A patch of helices that mixes oily side chains with charged and hydrogen-bonding ones sets a binder two tasks at once: cover the nonpolar surface, and avoid burying a polar group without a partner. The site here, on a HEPN domain-containing protein from Bradyrhizobium, was such a patch, and the binder was a 76-residue minibinder. All structures and outcomes below are model predictions, so experiments might tell a different story.

The target sequence: MSTGLSDKDMAVIFKKDAGDYMIAAENLRVDENSIWLVGPTNFMRSHAIELLLKAALLANGWTVEQCRKKLGHKLVEAMDEAEALGLTLTDQTKNVIRTLSPLHEDYTFRYQTRTHFPIKQSRLMQSLNYLIGYIQ

The starting binder: MEFTDEQRRRLRRALLEIAEELGVDPSSAEKIYSALMNDDLDLGDRIFAIMRQFSDSPGGNRVVARMIAELAEILR

A model of the two together, with the target as the first chain:
Amino acid sequence: MSTGLSDKDMAVIFKKDAGDYMIAAENLRVDENSIWLVGPTNFMRSHAIELLLKAALLANGWTVEQCRKKLGHKLVEAMDEAEALGLTLTDQTKNVIRTLSPLHEDYTFRYQTRTHFPIKQSRLMQSLNYLIGYIQ
Amino acid sequence: MEFTDEQRRRLRRALLEIAEELGVDPSSAEKIYSALMNDDLDLGDRIFAIMRQFSDSPGGNRVVARMIAELAEILR
């Protein structure tokens, strides 16, 4: 009997946590009176993408330690590893991930979202919804 | 941003309830609460700091995501 949390169990947990961040982002919903929340909201969505990519890796032979040590918060590297394992992502989703990766890795969301966010909300949401339905 | 006394009480209560539900140590909930009440940062920066500190573990993500959902409700 496992101690309750194999790497495949962690894949399920990561996917669930991604869904929870999507819900949190929607509940926080930014309007004209909360413009400073645009960054955190989009970071939650970017973080959900990270968790989904790692869930795919964990379901397919990776360990949590490998995700932490080899990938950290690098979205493009996580995506490349997932494709190496056989996932086939749409061009739109890959382009969204490529655009997010530099912002996600160095916490640029704090500064970029105050001036400009380089992805249309609908495209980010389409890619996120695609990933959560595709991964497992 | 400055929370009202009622908002502070509701947030603290919610965090402790979330921690209990998820089996997370109450001291973690207190740390998140303290970070959320940091008057030196705007709310967005507080949320970034909380996510940065707690998002590297599966239990941390669950608590943080739930906390942010409650925060959104309390601010309405």

At the start, the binder's helix 3 laid L43, I47, F48 and M51 across a stretch of the target that included L37, P40, F43 and M44. Its helix 4 ran along the target helix bearing D17, Y21, A24 and L28. Each trial was made from the best design so far and compared with it.

Trial 1 combined N61→Y and A72→S and was predicted to bind worse. In helix 4, N61 had hydrogen-bonded to the target's Y21 and H47, while A72 had rested against its N27 and L28. The variant could not be placed reliably, leaving the roles of the bulky ring and the new hydroxyl unresolved.

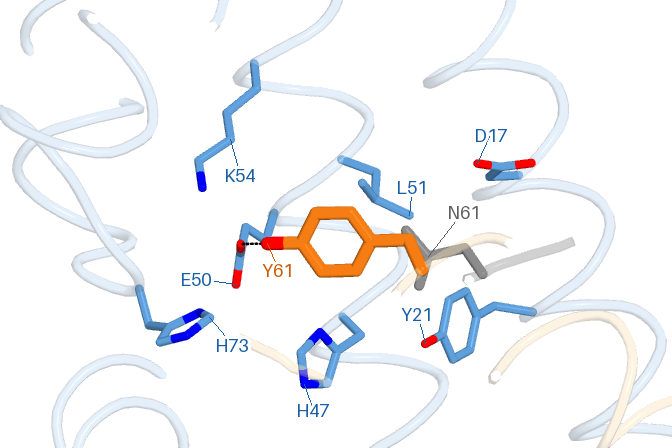
N61→Y near the target's D17, Y21 and H47, with the old side chain in gray, the new one in orange and target residues in blue. Only one of the repeated predictions is pictured each time, with dashes for its possible hydrogen bonds; the text counts only contacts that most of the models share.

In trial 2, F48→Y left the score about level. The phenylalanine in helix 3 had nestled among the target's G39, P40, F43, F109 and R110. Tyrosine added a hydrogen bond to the G39 backbone but lost F109, and the binder's P58 came away from the target's M10. Gains and losses may have cancelled, and F48 stayed.

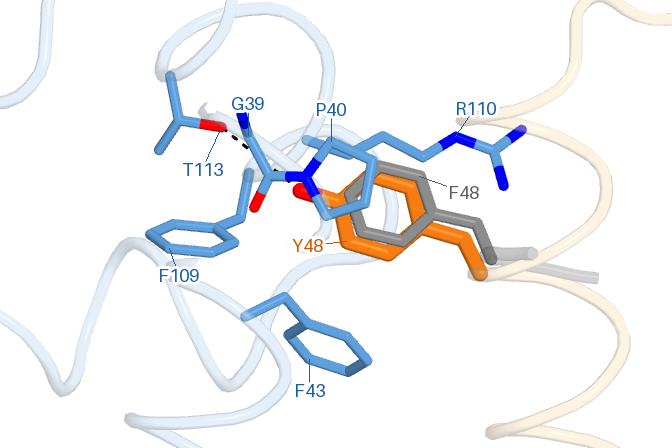
F48→Y among the target's G39, P40, F43, F109 and R110.

Trial 3, L43→F with I47→V, proved inferior by the score. Phenylalanine extended the leucine's contact with the target's L37 to W36 and P40, and valine still met P40, as isoleucine had. The binder's A69 also reached the target's A24. These contacts did not explain the decline.

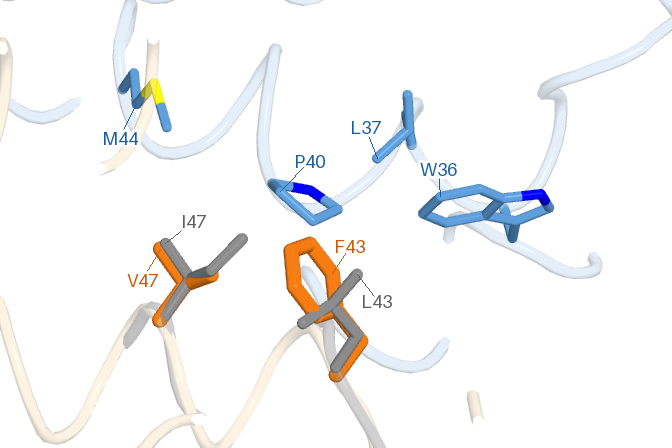
L43→F and I47→V near the target's W36, L37 and P40, with the old binder laid onto the new pose.

The replacements F48→L and M51→Y in trial 4 were computed to be unfavorable. Leucine held only the target's P40 and F43 from the old ring's surroundings. Next along helix 3, M51 had touched the target's Y21, F43, M44 and H47; tyrosine hydrogen-bonded to H47 but gave up Y21 and M44. The new polar contact probably could not repay the nonpolar packing lost across both positions.

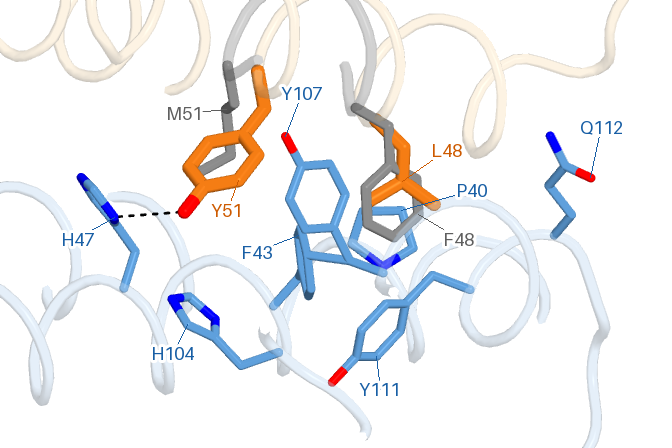
M51→Y and F48→L beside the target's P40, F43 and H47.

Trial 5 made the single replacement N61→T, which was predicted to bind worse and yielded no trustworthy pose. Threonine is polar too, but it is shorter and branches near the backbone. Asparagine's amide can both donate and accept hydrogen bonds, and its reach and geometry likely suited the target's Y21 and H47 in a way that a hydroxyl could not copy.

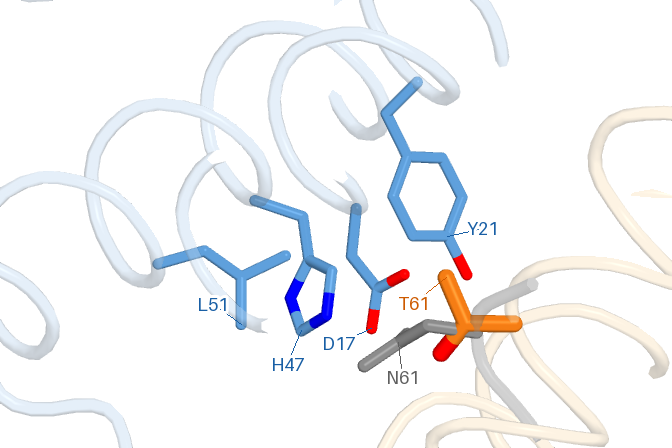
N61→T near the target's D17, Y21, H47 and L51.

With N61→K and A65→S, trial 6 was far inferior by the score. A65 had sat against the target's D20 and Y21, one turn from the asparagine. No dependable complex emerged. Lysine might seem a match for the target's nearby D17, but it cannot accept a hydrogen bond as the amide does; the serine may also have contributed.

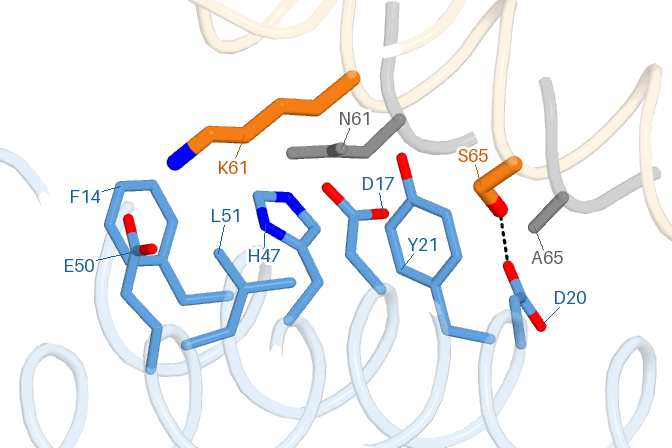
N61→K and A65→S near the target's D17, D20, Y21 and H47.

I47→F, alone in trial 7, was computed to be unfavorable. The isoleucine had leaned on the target's P40, and with phenylalanine the binder's position became uncertain. Both are hydrophobic, so the trouble was plausibly the size or shape of the rigid ring.

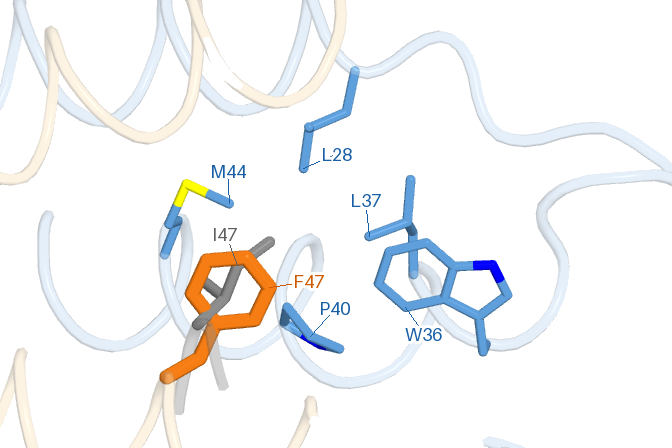
I47→F near the target's W36, L37, P40 and M44.

Trial 8 paired L43→K with R76→M, and predicted binding worsened. L43 had covered the target's L37, whereas R76, at the binder's tip, only grazed its N27. Putting a charge beside a nonpolar residue seemed the likelier cost, though the pair gave no reliable pose in which to check.

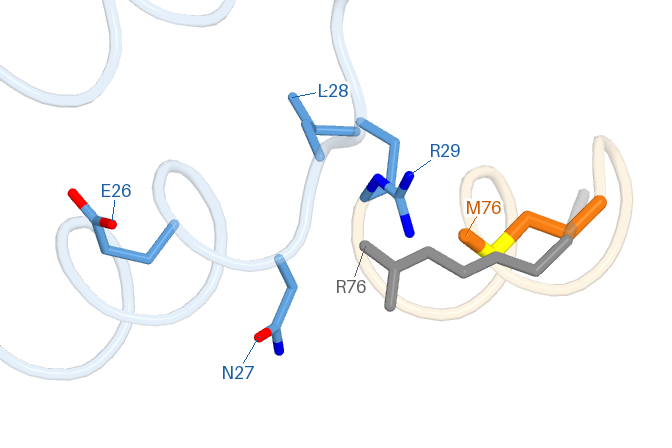
R76→M near the target's E26, N27, L28 and R29.

P58→I made little difference to the score in trial 9. At the start of helix 4, isoleucine touched the target's M10 just as proline had, while a salt bridge from the binder's D45 to the target's R114 disappeared. Either nonpolar side chain apparently served, and proline was retained.

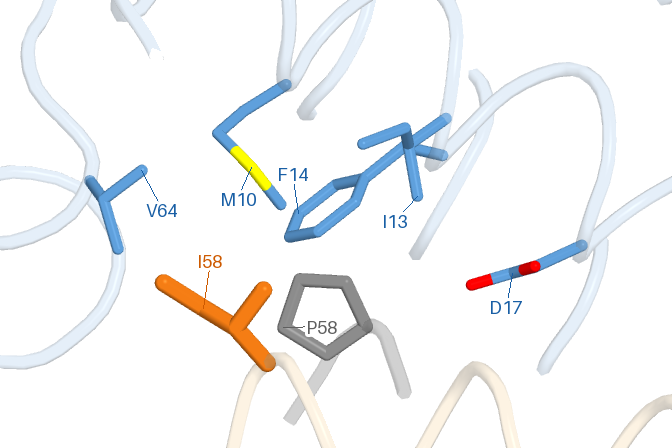
P58→I beside the target's M10, I13 and F14.

Trial 10 brought together F48→K and A65→G and was predicted to bind far worse, with no credible placement of the binder. Lysine put a positive charge where the ring had met the target's F43, F109 and R110. Glycine removed the methyl group facing the target's D20 and Y21, and it tends to loosen helices. Either could have hurt.

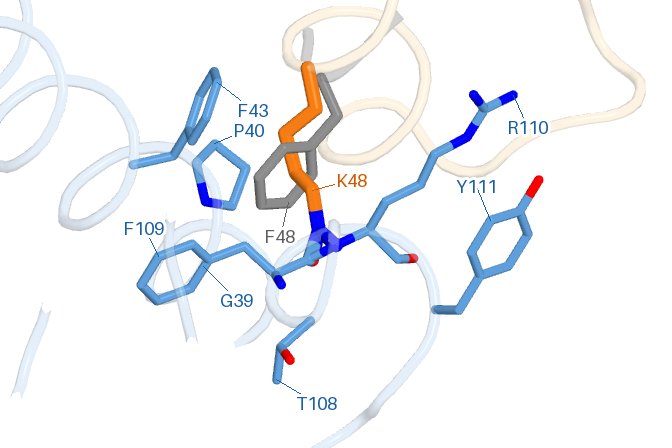
F48→K among the target's P40, F43, F109 and R110.

In trial 11, R52→K and R62→K scored much like the best design so far. K52 preserved the arginine's contact with the target's Y107. R62 had only brushed the target's I13 and D17, whereas K62 formed salt bridges with D17 and D20; meanwhile the binder's P58 lost the target's M10. Salt bridges near solvent often earn little, which may be why the pair brought no advantage. It was not kept.

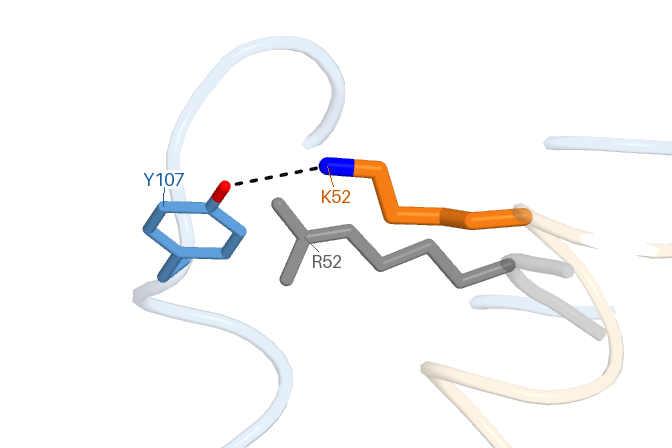
R52→K beside the target's Y107.

Trial 12 introduced A69→L, and the result was superior by the score. Alanine in helix 4 had scarcely reached the target's A24 and N27, but leucine settled against D20, I23 and A24. Elsewhere, the binder's S55 gained a hydrogen bond to the target's Y21, and its D42 and D45 lost their salt bridges to the target's R114. A helix-friendly hydrophobic side chain had apparently filled spare room, outweighing those ion pairs. This became the best design so far.

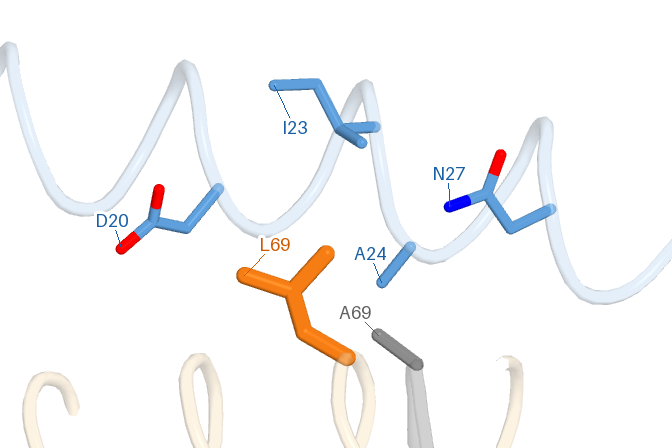
A69→L against the target's D20, I23, A24 and N27.

A65→F and L75→F, in trial 13, were computed to be unfavorable. F65 moved from the target's Y21 to its D20, I23 and A24, while the binder's L69 lost I23 and A24 and its S55 lost the bond to Y21. Position 75 stayed on the fringe of the interface. The ring at 65 seemed to compete for the surface that L69 already covered.

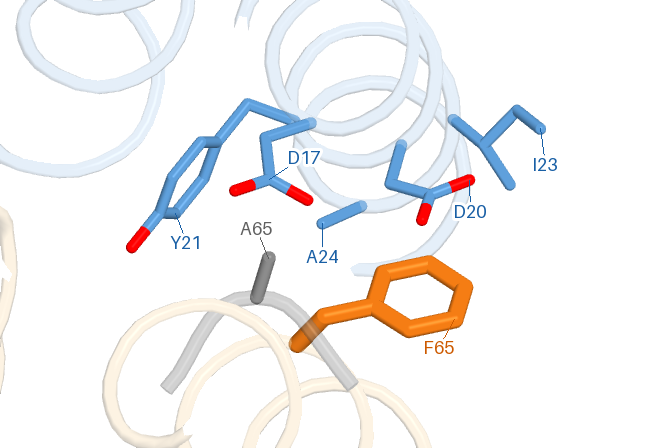
A65→F near the target's D20, Y21, I23 and A24.

For trial 14, N61→H with A65→L, the prediction was much worse binding. Histidine hydrogen-bonded to the target's D17 in place of its Y21 and H47, and leucine touched D20 and Y21. Farther away, the binder's F48 lost the target's G39, P40 and F109, and its D56 approached the like-charged target E50. The changes in helix 4 appeared to have unseated helix 3 as well.

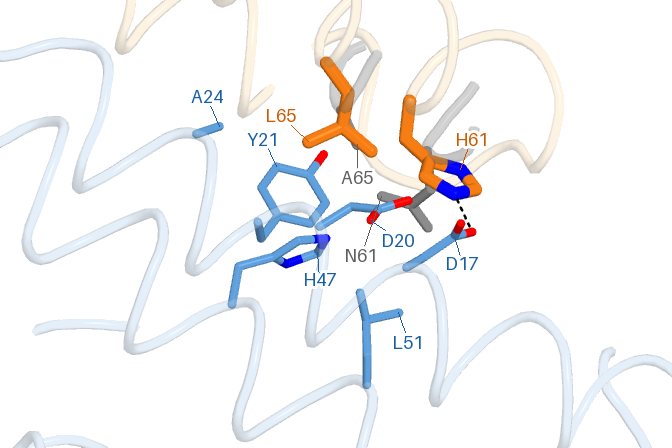
N61→H and A65→L near the target's D17, D20, Y21 and H47.

Trial 15 combined L43→P and M51→L and came out inferior by the score. Proline pressed against the target's W36, which leucine had only skimmed in the best design so far. L51 kept the target's Y21, F43 and M44 but traded H47 for P40, and the binder's S55 lost its bond to Y21. Methionine's flexibility may have fitted better, though proline could also have disturbed helix 3.

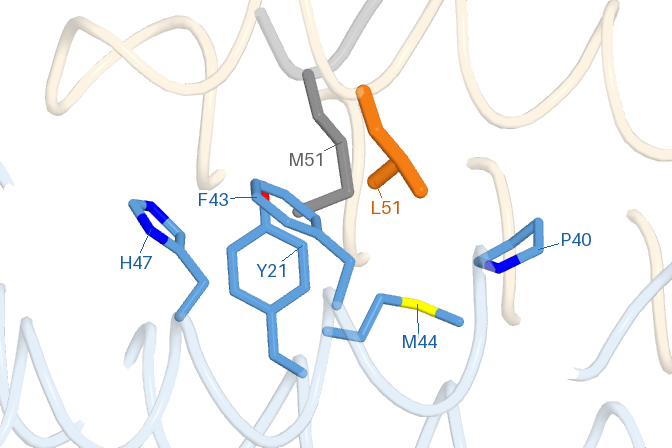
M51→L among the target's Y21, P40, F43, M44 and H47.

In trial 16, F48→T and D56→Q left the score essentially unchanged. The binder, however, adopted a different pose. T48 hydrogen-bonded to the target's Y21, away from the old ring's place by P40 and F109, and the loop residue at 56 switched its hydrogen bond from the target's H73 to D20. The tie therefore said little about threonine in the original arrangement, and neither replacement was carried forward.

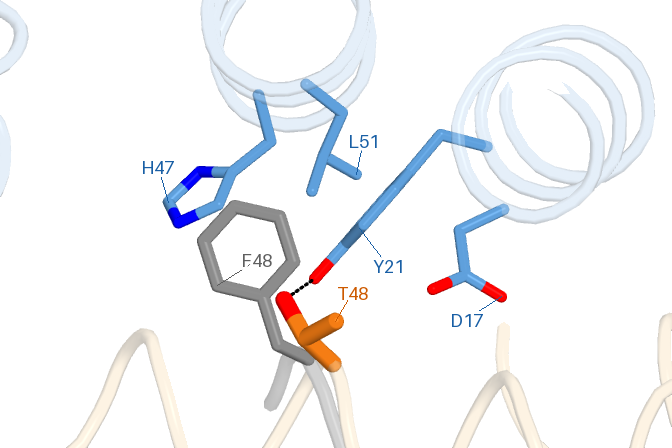
F48→T near the target's D17, Y21, H47 and L51, with the old binder laid onto the new pose.

Trial 17, G44→S with R52→V, was predicted to bind better. In helix 3, serine made fuller contact with the target's W36 and P40 than glycine had, and valine kept the target's Y107 while adding F43. The binder's R76 gained a hydrogen bond to the target's N27, although S55 lost its bond to Y21. Snugger packing could account for the gain, but neither replacement was tested alone. Both entered the best design so far.

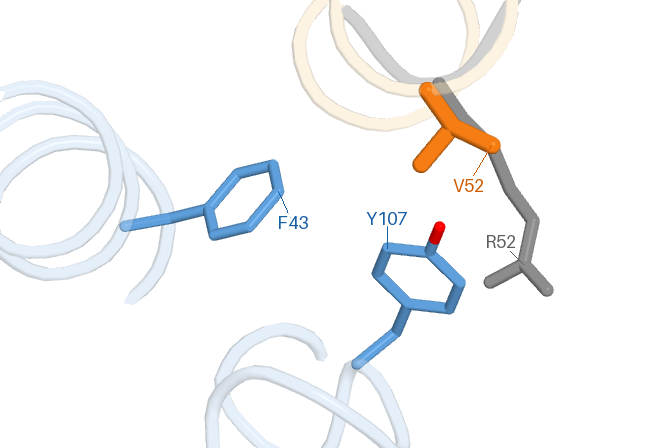
R52→V beside the target's F43 and Y107.

V52→R and A65→I were computed to be favorable in trial 18. The restored arginine kept the target's Y107 but not F43. Isoleucine added the target's D17 to the alanine's contacts with D20 and Y21, and the binder's S55 now met the target's H47 and formed a backbone hydrogen bond with it. The binder's L69 lost the target's I23. A compact, branched side chain may have filled the space at 65 well, though the arginine could share the credit. Both replacements were kept.

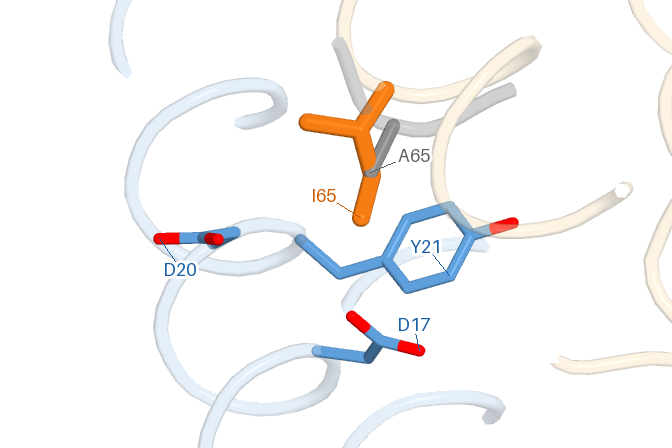
A65→I against the target's D17, D20 and Y21.

Trial 19 made V64→P and I65→Q, which were predicted to bind much worse. Both original side chains had rested on the target's Y21, and the variant had no reliable pose. Proline within helix 4 removes a backbone hydrogen bond, and glutamine put a polar group in place of a nonpolar one, so either change might have disrupted that contact.

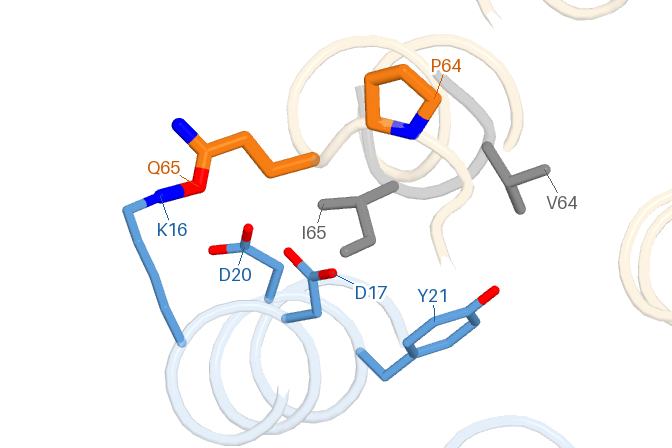
I65→Q and V64→P near the target's D17, D20 and Y21.

The overall best was the design from trial 18, which differed from the start by G44→S, A65→I and A69→L. It was far superior to the start by the score, and its interface was predicted with confidence.

Its sequence: MEFTDEQRRRLRRALLEIAEELGVDPSSAEKIYSALMNDDLDLSDRIFAIMRQFSDSPGGNRVVIRMILELAEILR

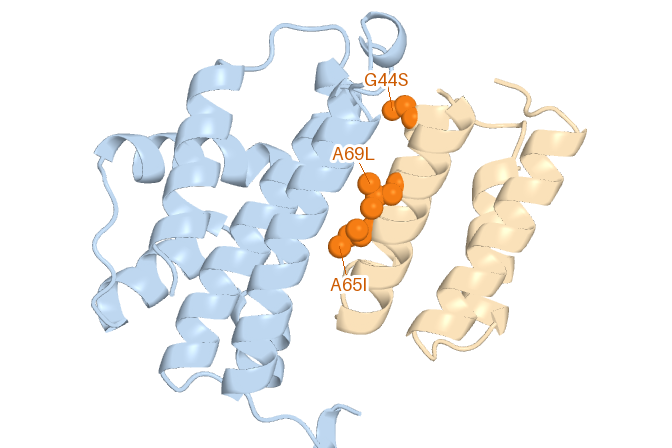
The whole final complex, with the target in pale blue, the binder in pale orange and the side chains that differ from the start as orange spheres.

For this target, the predictions favored a polar anchor surrounded by closely fitted nonpolar side chains. The anchor was the binder's N61, whose amide met the target's Y21 and H47; every variant that replaced it was predicted to bind worse. Along helix 4, the favored design set V64 and I65 against the target's Y21, with I68, L69 and A72 covering its A24, N27 and L28. Leucine at 69 was the one gain traced to a single replacement, while isoleucine at 65 and serine at 44 each came with a partner.

On helix 3, the predictions favored an aromatic ring at 48 by the target's P40, F43 and R110, at least in this pose, along with methionine at 51 and aliphatic side chains at 43 and 47. Positions 52, 58 and 62 appeared more forgiving, and extra salt bridges brought no clear benefit. The predictions argued against a ring at 47 and, less directly because those replacements came in pairs, against lysine at 43 or 48, proline at 43 or 64, and a side chain at 65 bulky enough to crowd L69.